# Fitting a nanobody to a ribosomal subunit interface protein

The surface this nanobody covers is mostly a run of beta strands, with a loop and part of a helix alongside. It offers a mix of aromatic rings, small polar groups and charges of both signs. It belongs to a ribosomal subunit interface protein from Candidatus Woesebacteria.

Target sequence: MKIDIKTKDLEITEYIQKLVQKKLVSKIDRVTKNLTDDEKKATLRLKKRSRWGFRVNLSMWLPGKHHIFSEEIHKDLQSALVNLREEVISQIKEYKEKHNK

Starting nanobody: QVQLQESGGGLVQAGGSLRLSCAASGSDSLPLRTGWYRQAPGKQRELLASIVSSGKKRYADSVKDRFTISRDNAKNTVYLQINSLKPEDTAVYYCNSLYQDRYGNQGEYWGQGTQVTVSS

Predicted starting complex, target first:
């Protein structure tokens, strides 16, 4: 997939890039392997909160002008990304059901 | 410019209910997310409920059995139904909406707040 990572109040480190690839991008690619990278473009926004934790959201476009948006808050960045992934995959499965019917 | 206007607050007896409204103007698009927050004197602002563009709703554990978020996209309005009110629910209630512009940039907007006062 084509993903643009934007941050606020945290730096994009090599650890964060690898974490996003492993926990989010690779899993979304697995359920969308029939799509090209240009057909699954997304922006991921990561914000460190002032009171411990993270807010993460994903804005993703699929064929047919279909828009997926999800947002998660968690004290742990890995958990926030995993929760975000599960909601996005759920919406992708719902999209695929409607598209293939 | 997006503007959010809260309404529906006021003075209510314990055990009562109110319906708060967050009406948005100045945008041709619907928000990606709207959230309801409250802030009591001397306390930090806390998130109570949110609704995202897919229609998924989330609630803070402290209110999930008493509060209900909903929306009317035709009126560009998000509601918070607050039931079984307690004196501890006394606070200023705010809405916050996240929008995305035609360039993909996200912006957050806050309303001015509406006071809810619960008497025993």
């Amino acid at each position: 997939m084509k993903i643009d990572i934007k941050t606020k109040d945290l730096e994009i480190t090599e650890y964060i890039q690898k974490l996003v690839q492993k926990k989010l991008v690779s899993k979304i690619d697995r359920v969308t392997k029939n799509l090209t990278d240009d057909e699954k473009k997304a922006t991921l926004r990561l914000k460190k909160r002032s009171r411990w934790g993270f807010r993460v959201n994903l804005s993703m476009w699929l064929p047919g002008k279909h828009h997926i948006f999800s947002e998660e808050i968690h004290k742990d960045l890995q958990s926030a990304l995993v929760n975000l992934r599960e909601e996005v995959i759920s919406q992708i499965k719902e999209y695929k059901e409607k598209h293939n019917k | 410019q997006v503007q959010l206007q809260e309404s529906g607050g006021g003075l209510v007896q314990a055990g009562g209910s109110l319906r708060l409204s967050c009406a948005a103007s100045g945008s041709d698009s619907l928000p990606l997310r709207t959230g309801w927050y409250r802030q009591a004197p001397g306390k930090q602002r806390e998130l109570l409920a949110s609704i995202v563009s897919s229609g998924k709703k989330r609630y803070a554990d402290s209110v999930k059995d008493r509060f209900t978020i909903s929306r009317d996209n035709a009126k560009n309005t998000v509601y918070l139904q607050i039931n079984s009110l307690k004196p501890e629910d006394t606070a200023v209630y705010y809405c916050n909406s996240l929008y995305q512009d035609r360039y993909g940039n996200q912006g957050e907007y806050w309303g001015q707040g509406t006071q809810v006062t619960v008497s025993s």

On the target, the strands carry the rings of W61, H67 and F69, the basic R45 and R55, and the acidic E71 and E72. The helix adds E87 and Q91. The binder meets them mainly through its three variable loops, CDR1, CDR2 and CDR3.

Numbering runs sequentially along each chain rather than following an antibody scheme, and residues are the binder's unless labelled as the target's. All structures and binding outcomes here are computed, and none has been checked by experiment.

## Trial 1: P31V, S54G and Q100L

P31 has no steady partner, S54 grazes target Q91, and Q100 brushes target R45, S59 and H67. True or false: with P31V, S54G and Q100L, the nanobody binds less well than the starting design.

Prediction: False; it binds about as well.

L100 settles against target W61, L30 meets target H67, and Q106 gains a hydrogen bond to target R45. The added contacts bring no clear net benefit, so the starting design remains the current lead.

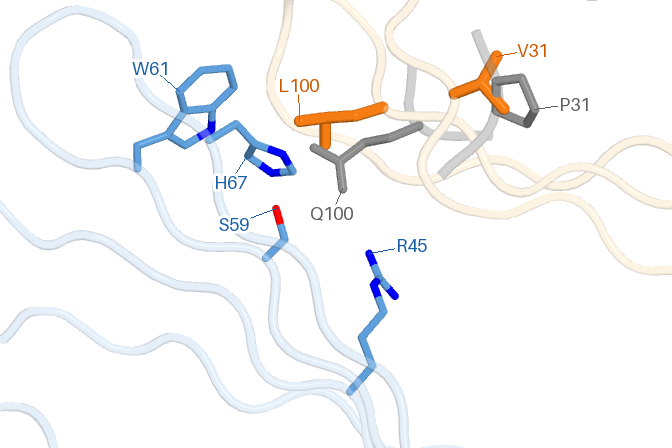
Q100L and P31V with target R45, S59, W61 and H67, showing old side chains in gray, new ones in orange and target residues in blue. Each close-up shows one of several predicted models, with close polar atoms joined by dashes; the text counts only contacts that most of the models share.

## Trial 2: L32F

L32, in CDR1, rests against target F69. Does L32F reduce binding?

Prediction: Yes, it reduces it sharply.

No reliable bound arrangement emerges. Pairing two aromatic rings can be favorable, but this spot may lack room for phenylalanine.

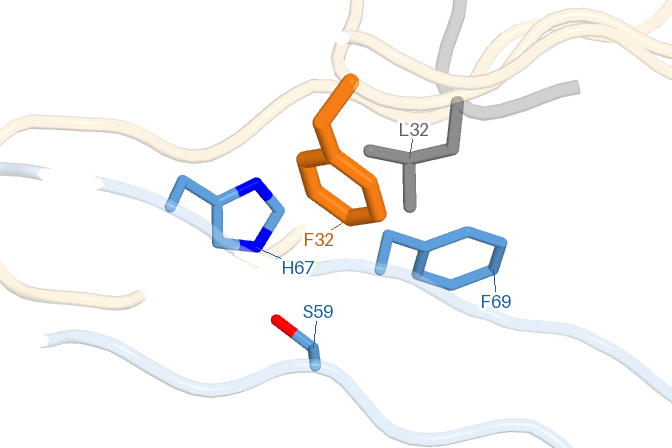
L32F with target S59, H67 and F69.

## Trial 3: P31V, V52L and Q100L

V52, in CDR2, lies against target F69, while P31 has no lasting contact and Q100 only skims the surface. May I ask whether P31V, V52L and Q100L loosen the binder's hold?

Prediction: No, the hold becomes firmer, and this design becomes the current lead.

L100 and L30 both press on target H67, while L52 lightly touches target F69, S70 and E71. Covering the histidine with leucines may help, but trial 1 shared two of these changes without a gain. Either V52L contributes or S54G masked a benefit there.

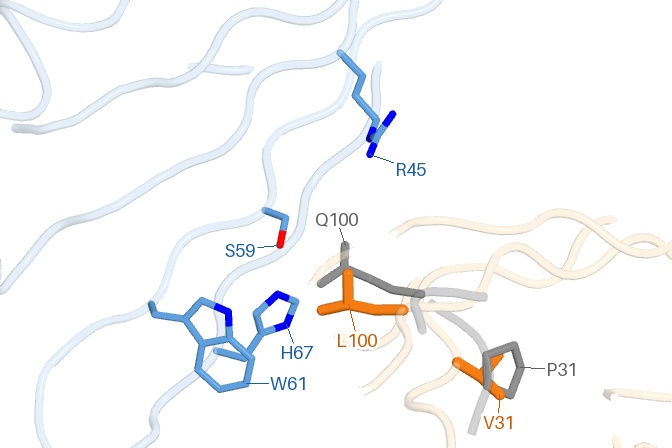
Q100L and P31V with target R45, S59, W61 and H67.

## Trial 4: R33Y, L100E and N105D

R33 forms a salt bridge with target E71, despite the nearby positive charge of target R55. L100 covers target H67, and N105 grazes target R45. True or false: R33Y, L100E and N105D weaken binding relative to the current lead.

Prediction: True, it binds far less well.

The complex cannot be modelled with confidence. Losing the salt bridge and putting a charge at a packing position are both plausible causes.

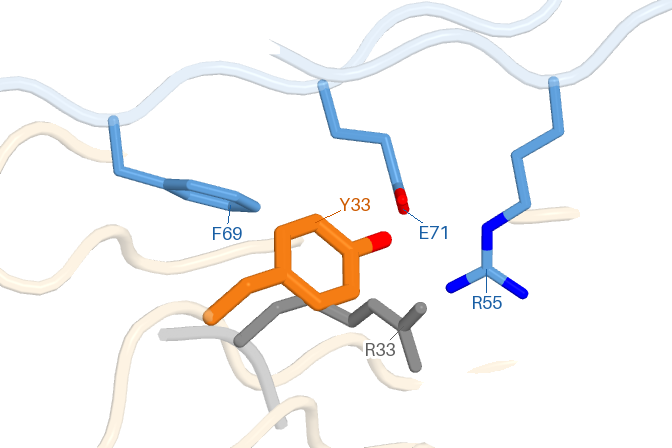
R33Y with target R55, F69 and E71.

## Trial 5: L32M, S54G and G104D

L32 sits on target F69, S54 brushes target F69, E87 and Q91, and G104 just reaches target R45. Do L32M, S54G and G104D reduce binding?

Prediction: Yes, they reduce it.

M32 spans target H67 and F69, L52 meets that same F69, and D104 hydrogen-bonds to target W61. However, K56 loses its salt bridge to target E87, and Q106 its hydrogen bond to target N57. Those losses may outweigh the gains.

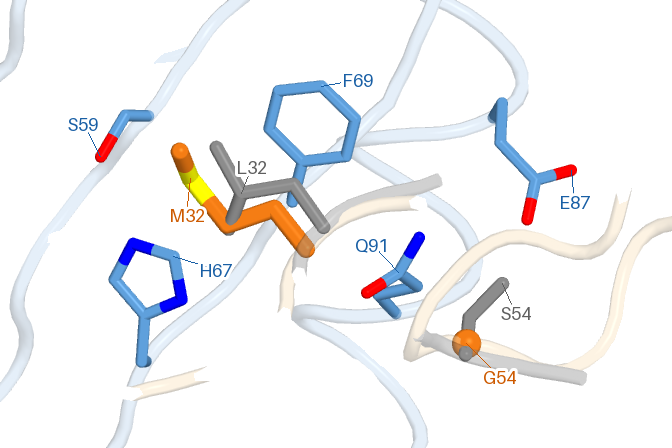
L32M and S54G with target H67, F69, E87 and Q91.

## Trial 6: R58K

R58, in CDR2, hydrogen-bonds to the backbone of target E71 and forms a salt bridge with target E72. If you don't mind the question, does R58K weaken the hold?

Prediction: No, the hold tightens, and R58K joins the current lead.

Lysine keeps both interactions, so the contacts do not explain the gain. Its smaller charged tip may simply fit more easily.

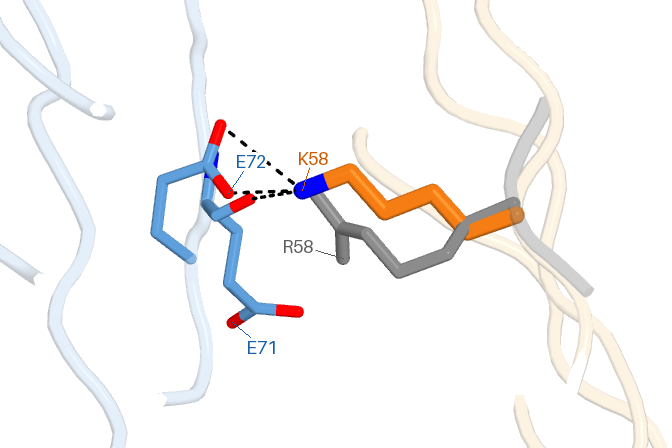
R58K with target E71 and E72.

## Trial 7: S53L, L98F and L100I

Target F69 is touched lightly by S53 and more fully by L98, while L100 lies against target W61 and H67. True or false: with S53L, L98F and L100I, binding falls below that of the current lead.

Prediction: True, and by a wide margin.

The binder finds no convincing placement. Two larger side chains may crowd target F69, or isoleucine's branch near the backbone may fit poorly at position 100.

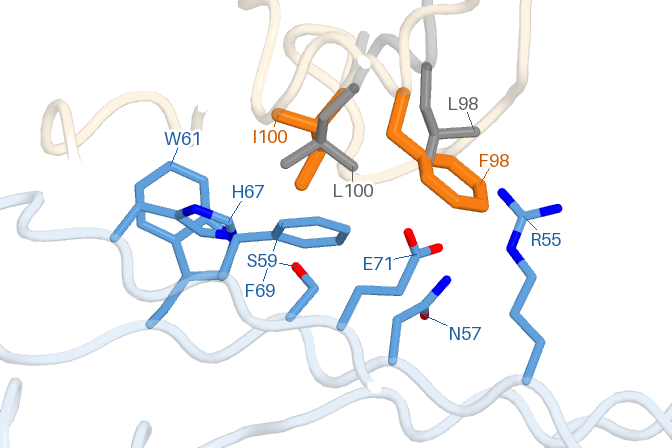
L98F and L100I with target N57, W61, H67 and F69.

## Trial 8: Q106E

Q106, in CDR3, lies along target R45 and hydrogen-bonds to target N57. Does Q106E reduce binding?

Prediction: Yes, severely.

A negative charge near arginine sounds attractive, yet no dependable complex results. Glutamate keeps glutamine's shape but lacks its hydrogen-bond donor and is costlier to remove from water, either of which could matter here.

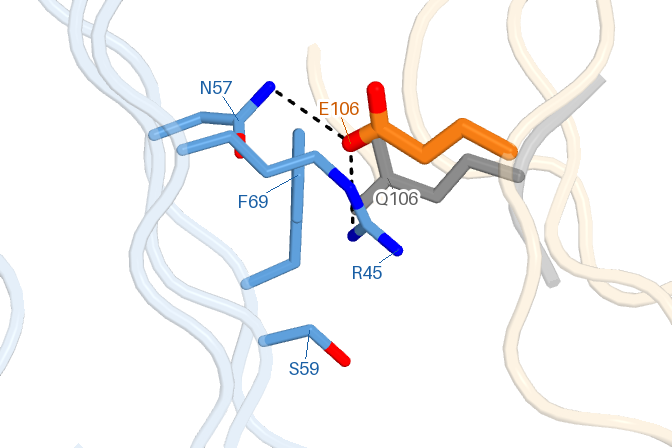
Q106E with target R45, N57, S59 and F69.

## Trial 9: L30P, K56T and L98S

L30 leans on target H67 and L98 on target F69, while K56 forms salt bridges with target E72 and E87. Might I ask whether L30P, K56T and L98S lessen the hold?

Prediction: Yes, the hold is greatly reduced.

P30 and S98 have no steady partners, and T56 only grazes target E87. L47 reaches target I73 and E108 pairs with target R55, but these apparently cannot replace the lost packing and charge pairing.

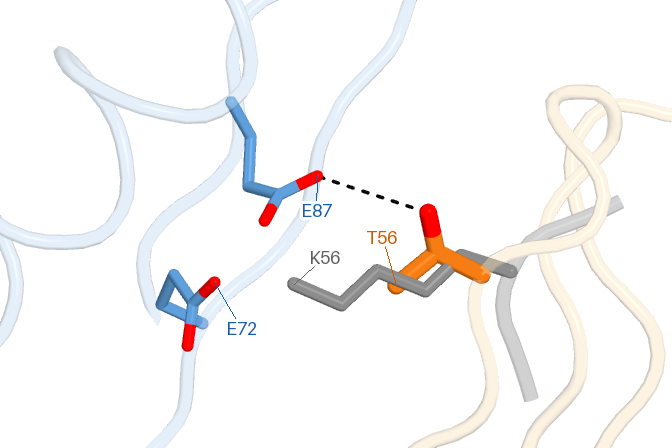
K56T with target E72 and E87.

## Trial 10: L52F, S54N and L100I

L52 rests on target S70, S54 skims target E87 and Q91, and L100 covers target W61 and H67. True or false: with L52F, S54N and L100I, the design no longer binds as well as the current lead.

Prediction: True, it binds much less well.

F52 meets target F69 and E71, and N54 stays peripheral. I100 leaves both rings and merely brushes target S59, while K56 loses target E72. These losses probably outweigh new polar links from Q106 to target R45 and E108 to target R55.

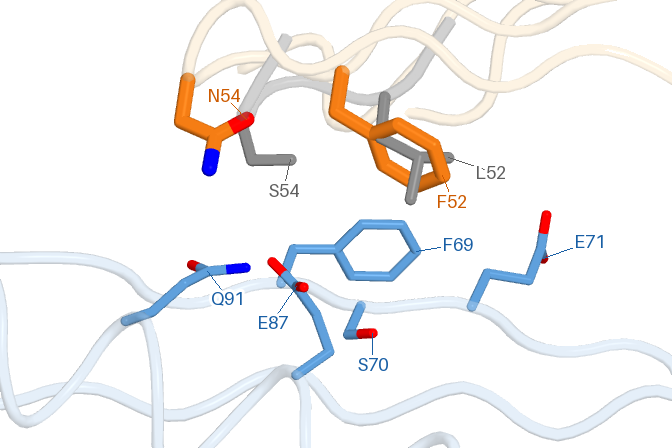
L52F and S54N with target F69, S70, E71, E87 and Q91.

## Trial 11: L32S, K58Q and L98V

L32 and L98 both contact target F69, and K58 engages target E71 and E72. Do L32S, K58Q and L98V reduce binding?

Prediction: Yes, they reduce it greatly.

The modelled placement becomes uncertain. Shortening both leucines probably uncovers target F69, and neutral glutamine cannot keep the salt bridge.

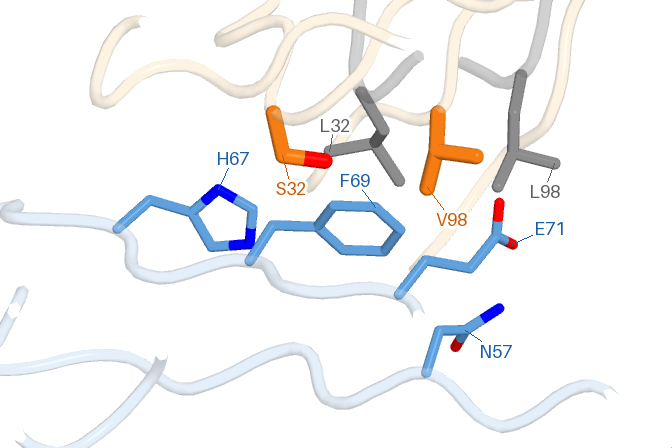
L32S and L98V with target N57, H67, F69 and E71.

## Trial 12: L32F

In the current lead, L32 still sits against target F69. May I ask whether L32F loosens the hold in this setting?

Prediction: Yes, the hold is far weaker.

As in trial 2, there is no trustworthy bound structure. The same result in two backgrounds strengthens the case for a size or shape limit.

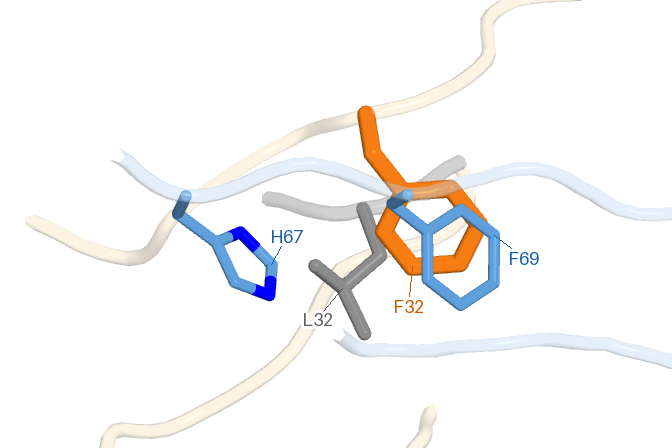
L32F with target H67 and F69.

## Trial 13: R33H, S53G and L100T

R33 pairs with target E71, S53 grazes target F69, and L100 lies against target W61 and H67. True or false: R33H, S53G and L100T leave binding weaker than in the current lead.

Prediction: True, much weaker.

The docking is too uncertain to read. Histidine, shorter and mostly neutral, is unlikely to preserve the salt bridge, and threonine offers the rings less nonpolar surface.

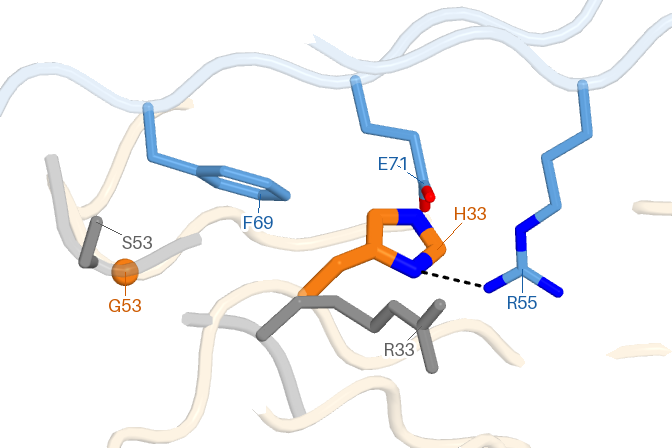
R33H and S53G with target R55, F69 and E71.

## Trial 14: S53I, G104N and G107A

S53 makes glancing contact with target F69, as G104 does with target R45. G107 has no steady partner. Do S53I, G104N and G107A reduce binding?

Prediction: No, they increase it, and all three enter the current lead.

I53 nestles against target F69 and N104 hydrogen-bonds to target W61, while A107 makes no lasting contact. Turning marginal contacts into fuller ones probably helps, though no single change can take the credit.

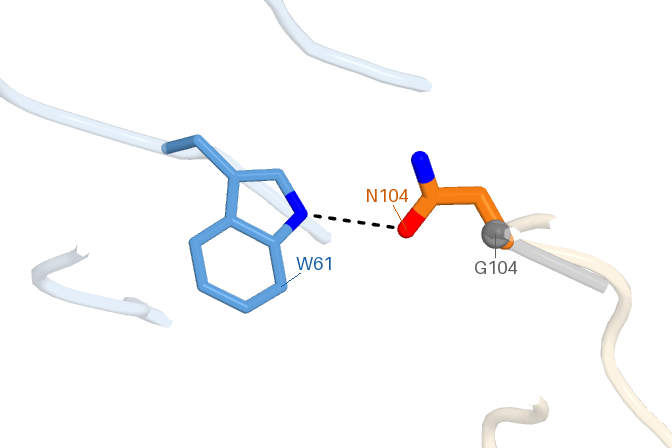
G104N with target W61.

## Trial 15: L52E, L98M and L100K

L52 rests on target S70 and L100 on target H67, while L98 now only brushes target N57, F69 and E71. If I may ask, do L52E, L98M and L100K reduce the hold?

Prediction: Yes, drastically.

No clear binding mode appears. E52 may be repelled by target E71 and E72, and K100 brings a charge where leucine supplied nonpolar packing.

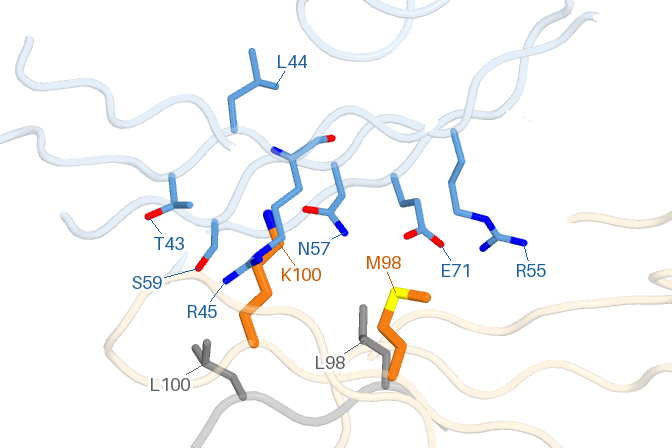
L100K and L98M, laid onto the earlier design's pose, with target R45, N57, S59 and E71.

## Trial 16: L30H, L100Y and N104V

L30 and L100 both press on target H67, and N104 hydrogen-bonds to target W61. True or false: with L30H, L100Y and N104V, the design binds less well than the current lead.

Prediction: True, it binds less well.

H30 and Y100 each contact target W61 and H67, with H30 also hydrogen-bonding to the latter. V104 trades the bond to target W61 for a backbone hydrogen bond to target R45. L98 meets target F69, and N105 target T43. These plentiful contacts do not readily explain the decline.

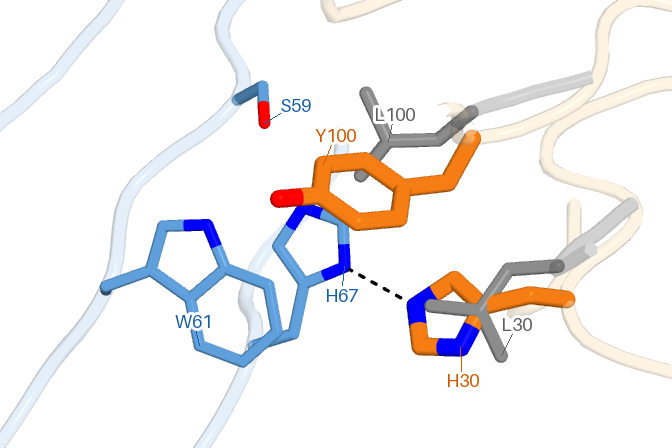
L100Y and L30H with target S59, W61 and H67.

## Trial 17: L52I, I53L and S54P

In CDR2, L52 lies on target S70, I53 lies on target F69, and S54 grazes target Q91. Do L52I, I53L and S54P reduce binding?

Prediction: Yes, they reduce it.

I52 shifts to target F69 and E71, L53 stays on target F69, and P54 skims target F69 and Q91. Packing largely survives, so the cost may lie in altered branching or in proline's constraint on the loop.

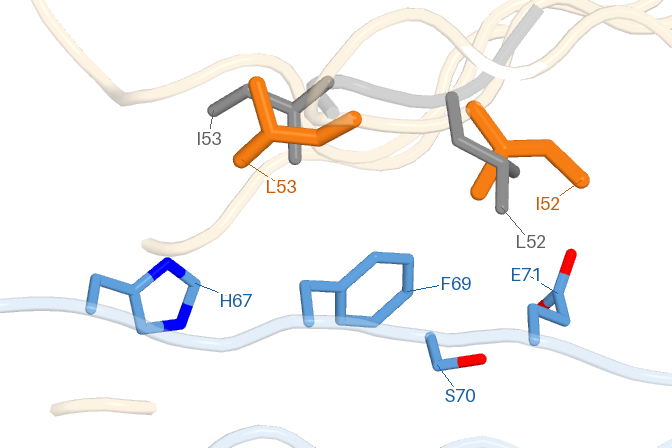
L52I and I53L with target H67, F69, S70 and E71.

## The resulting design

The best design is the one from trial 14, carrying P31V, V52L, S53I, R58K, Q100L, G104N and G107A. It is predicted to bind far better than the start, with a confidently modelled interface.

Final nanobody: QVQLQESGGGLVQAGGSLRLSCAASGSDSLVLRTGWYRQAPGKQRELLASILISGKKKYADSVKDRFTISRDNAKNTVYLQINSLKPEDTAVYYCNSLYLDRYNNQAEYWGQGTQVTVSS

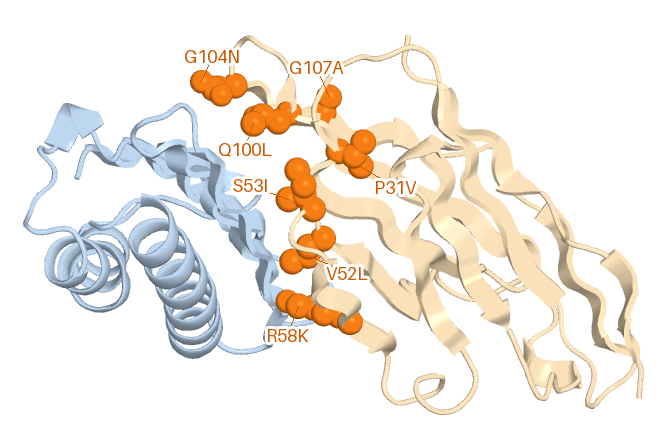
The whole final complex, with the target in pale blue, the binder in pale orange and side chains that differ from the start as orange spheres.

## What this target wants from a binder

The predictions favor medium-sized aliphatic side chains against the target's rings: L32 and I53 on target F69, with L98 nearby, and L30 and L100 on target H67. L52 extends this patch to target S70.

Around the patch, they favor positive charges facing the acids: R33 for target E71, K56 for target E72 and E87, and lysine over arginine at position 58 for target E72. Neutral polar groups complete the modelled interface, with Q106 hydrogen-bonding to target R45 and N57, N104 to target W61, and framework Y37 to target R55.

The clearest changes to avoid are L32F and Q106E, each predicted to be very costly alone. Grouped changes also argue, less directly, against removing those positive charges, shrinking the packing leucines or replacing them with charged residues. Extra contacts do not guarantee better predicted binding, especially when they displace an existing salt bridge or hydrogen bond.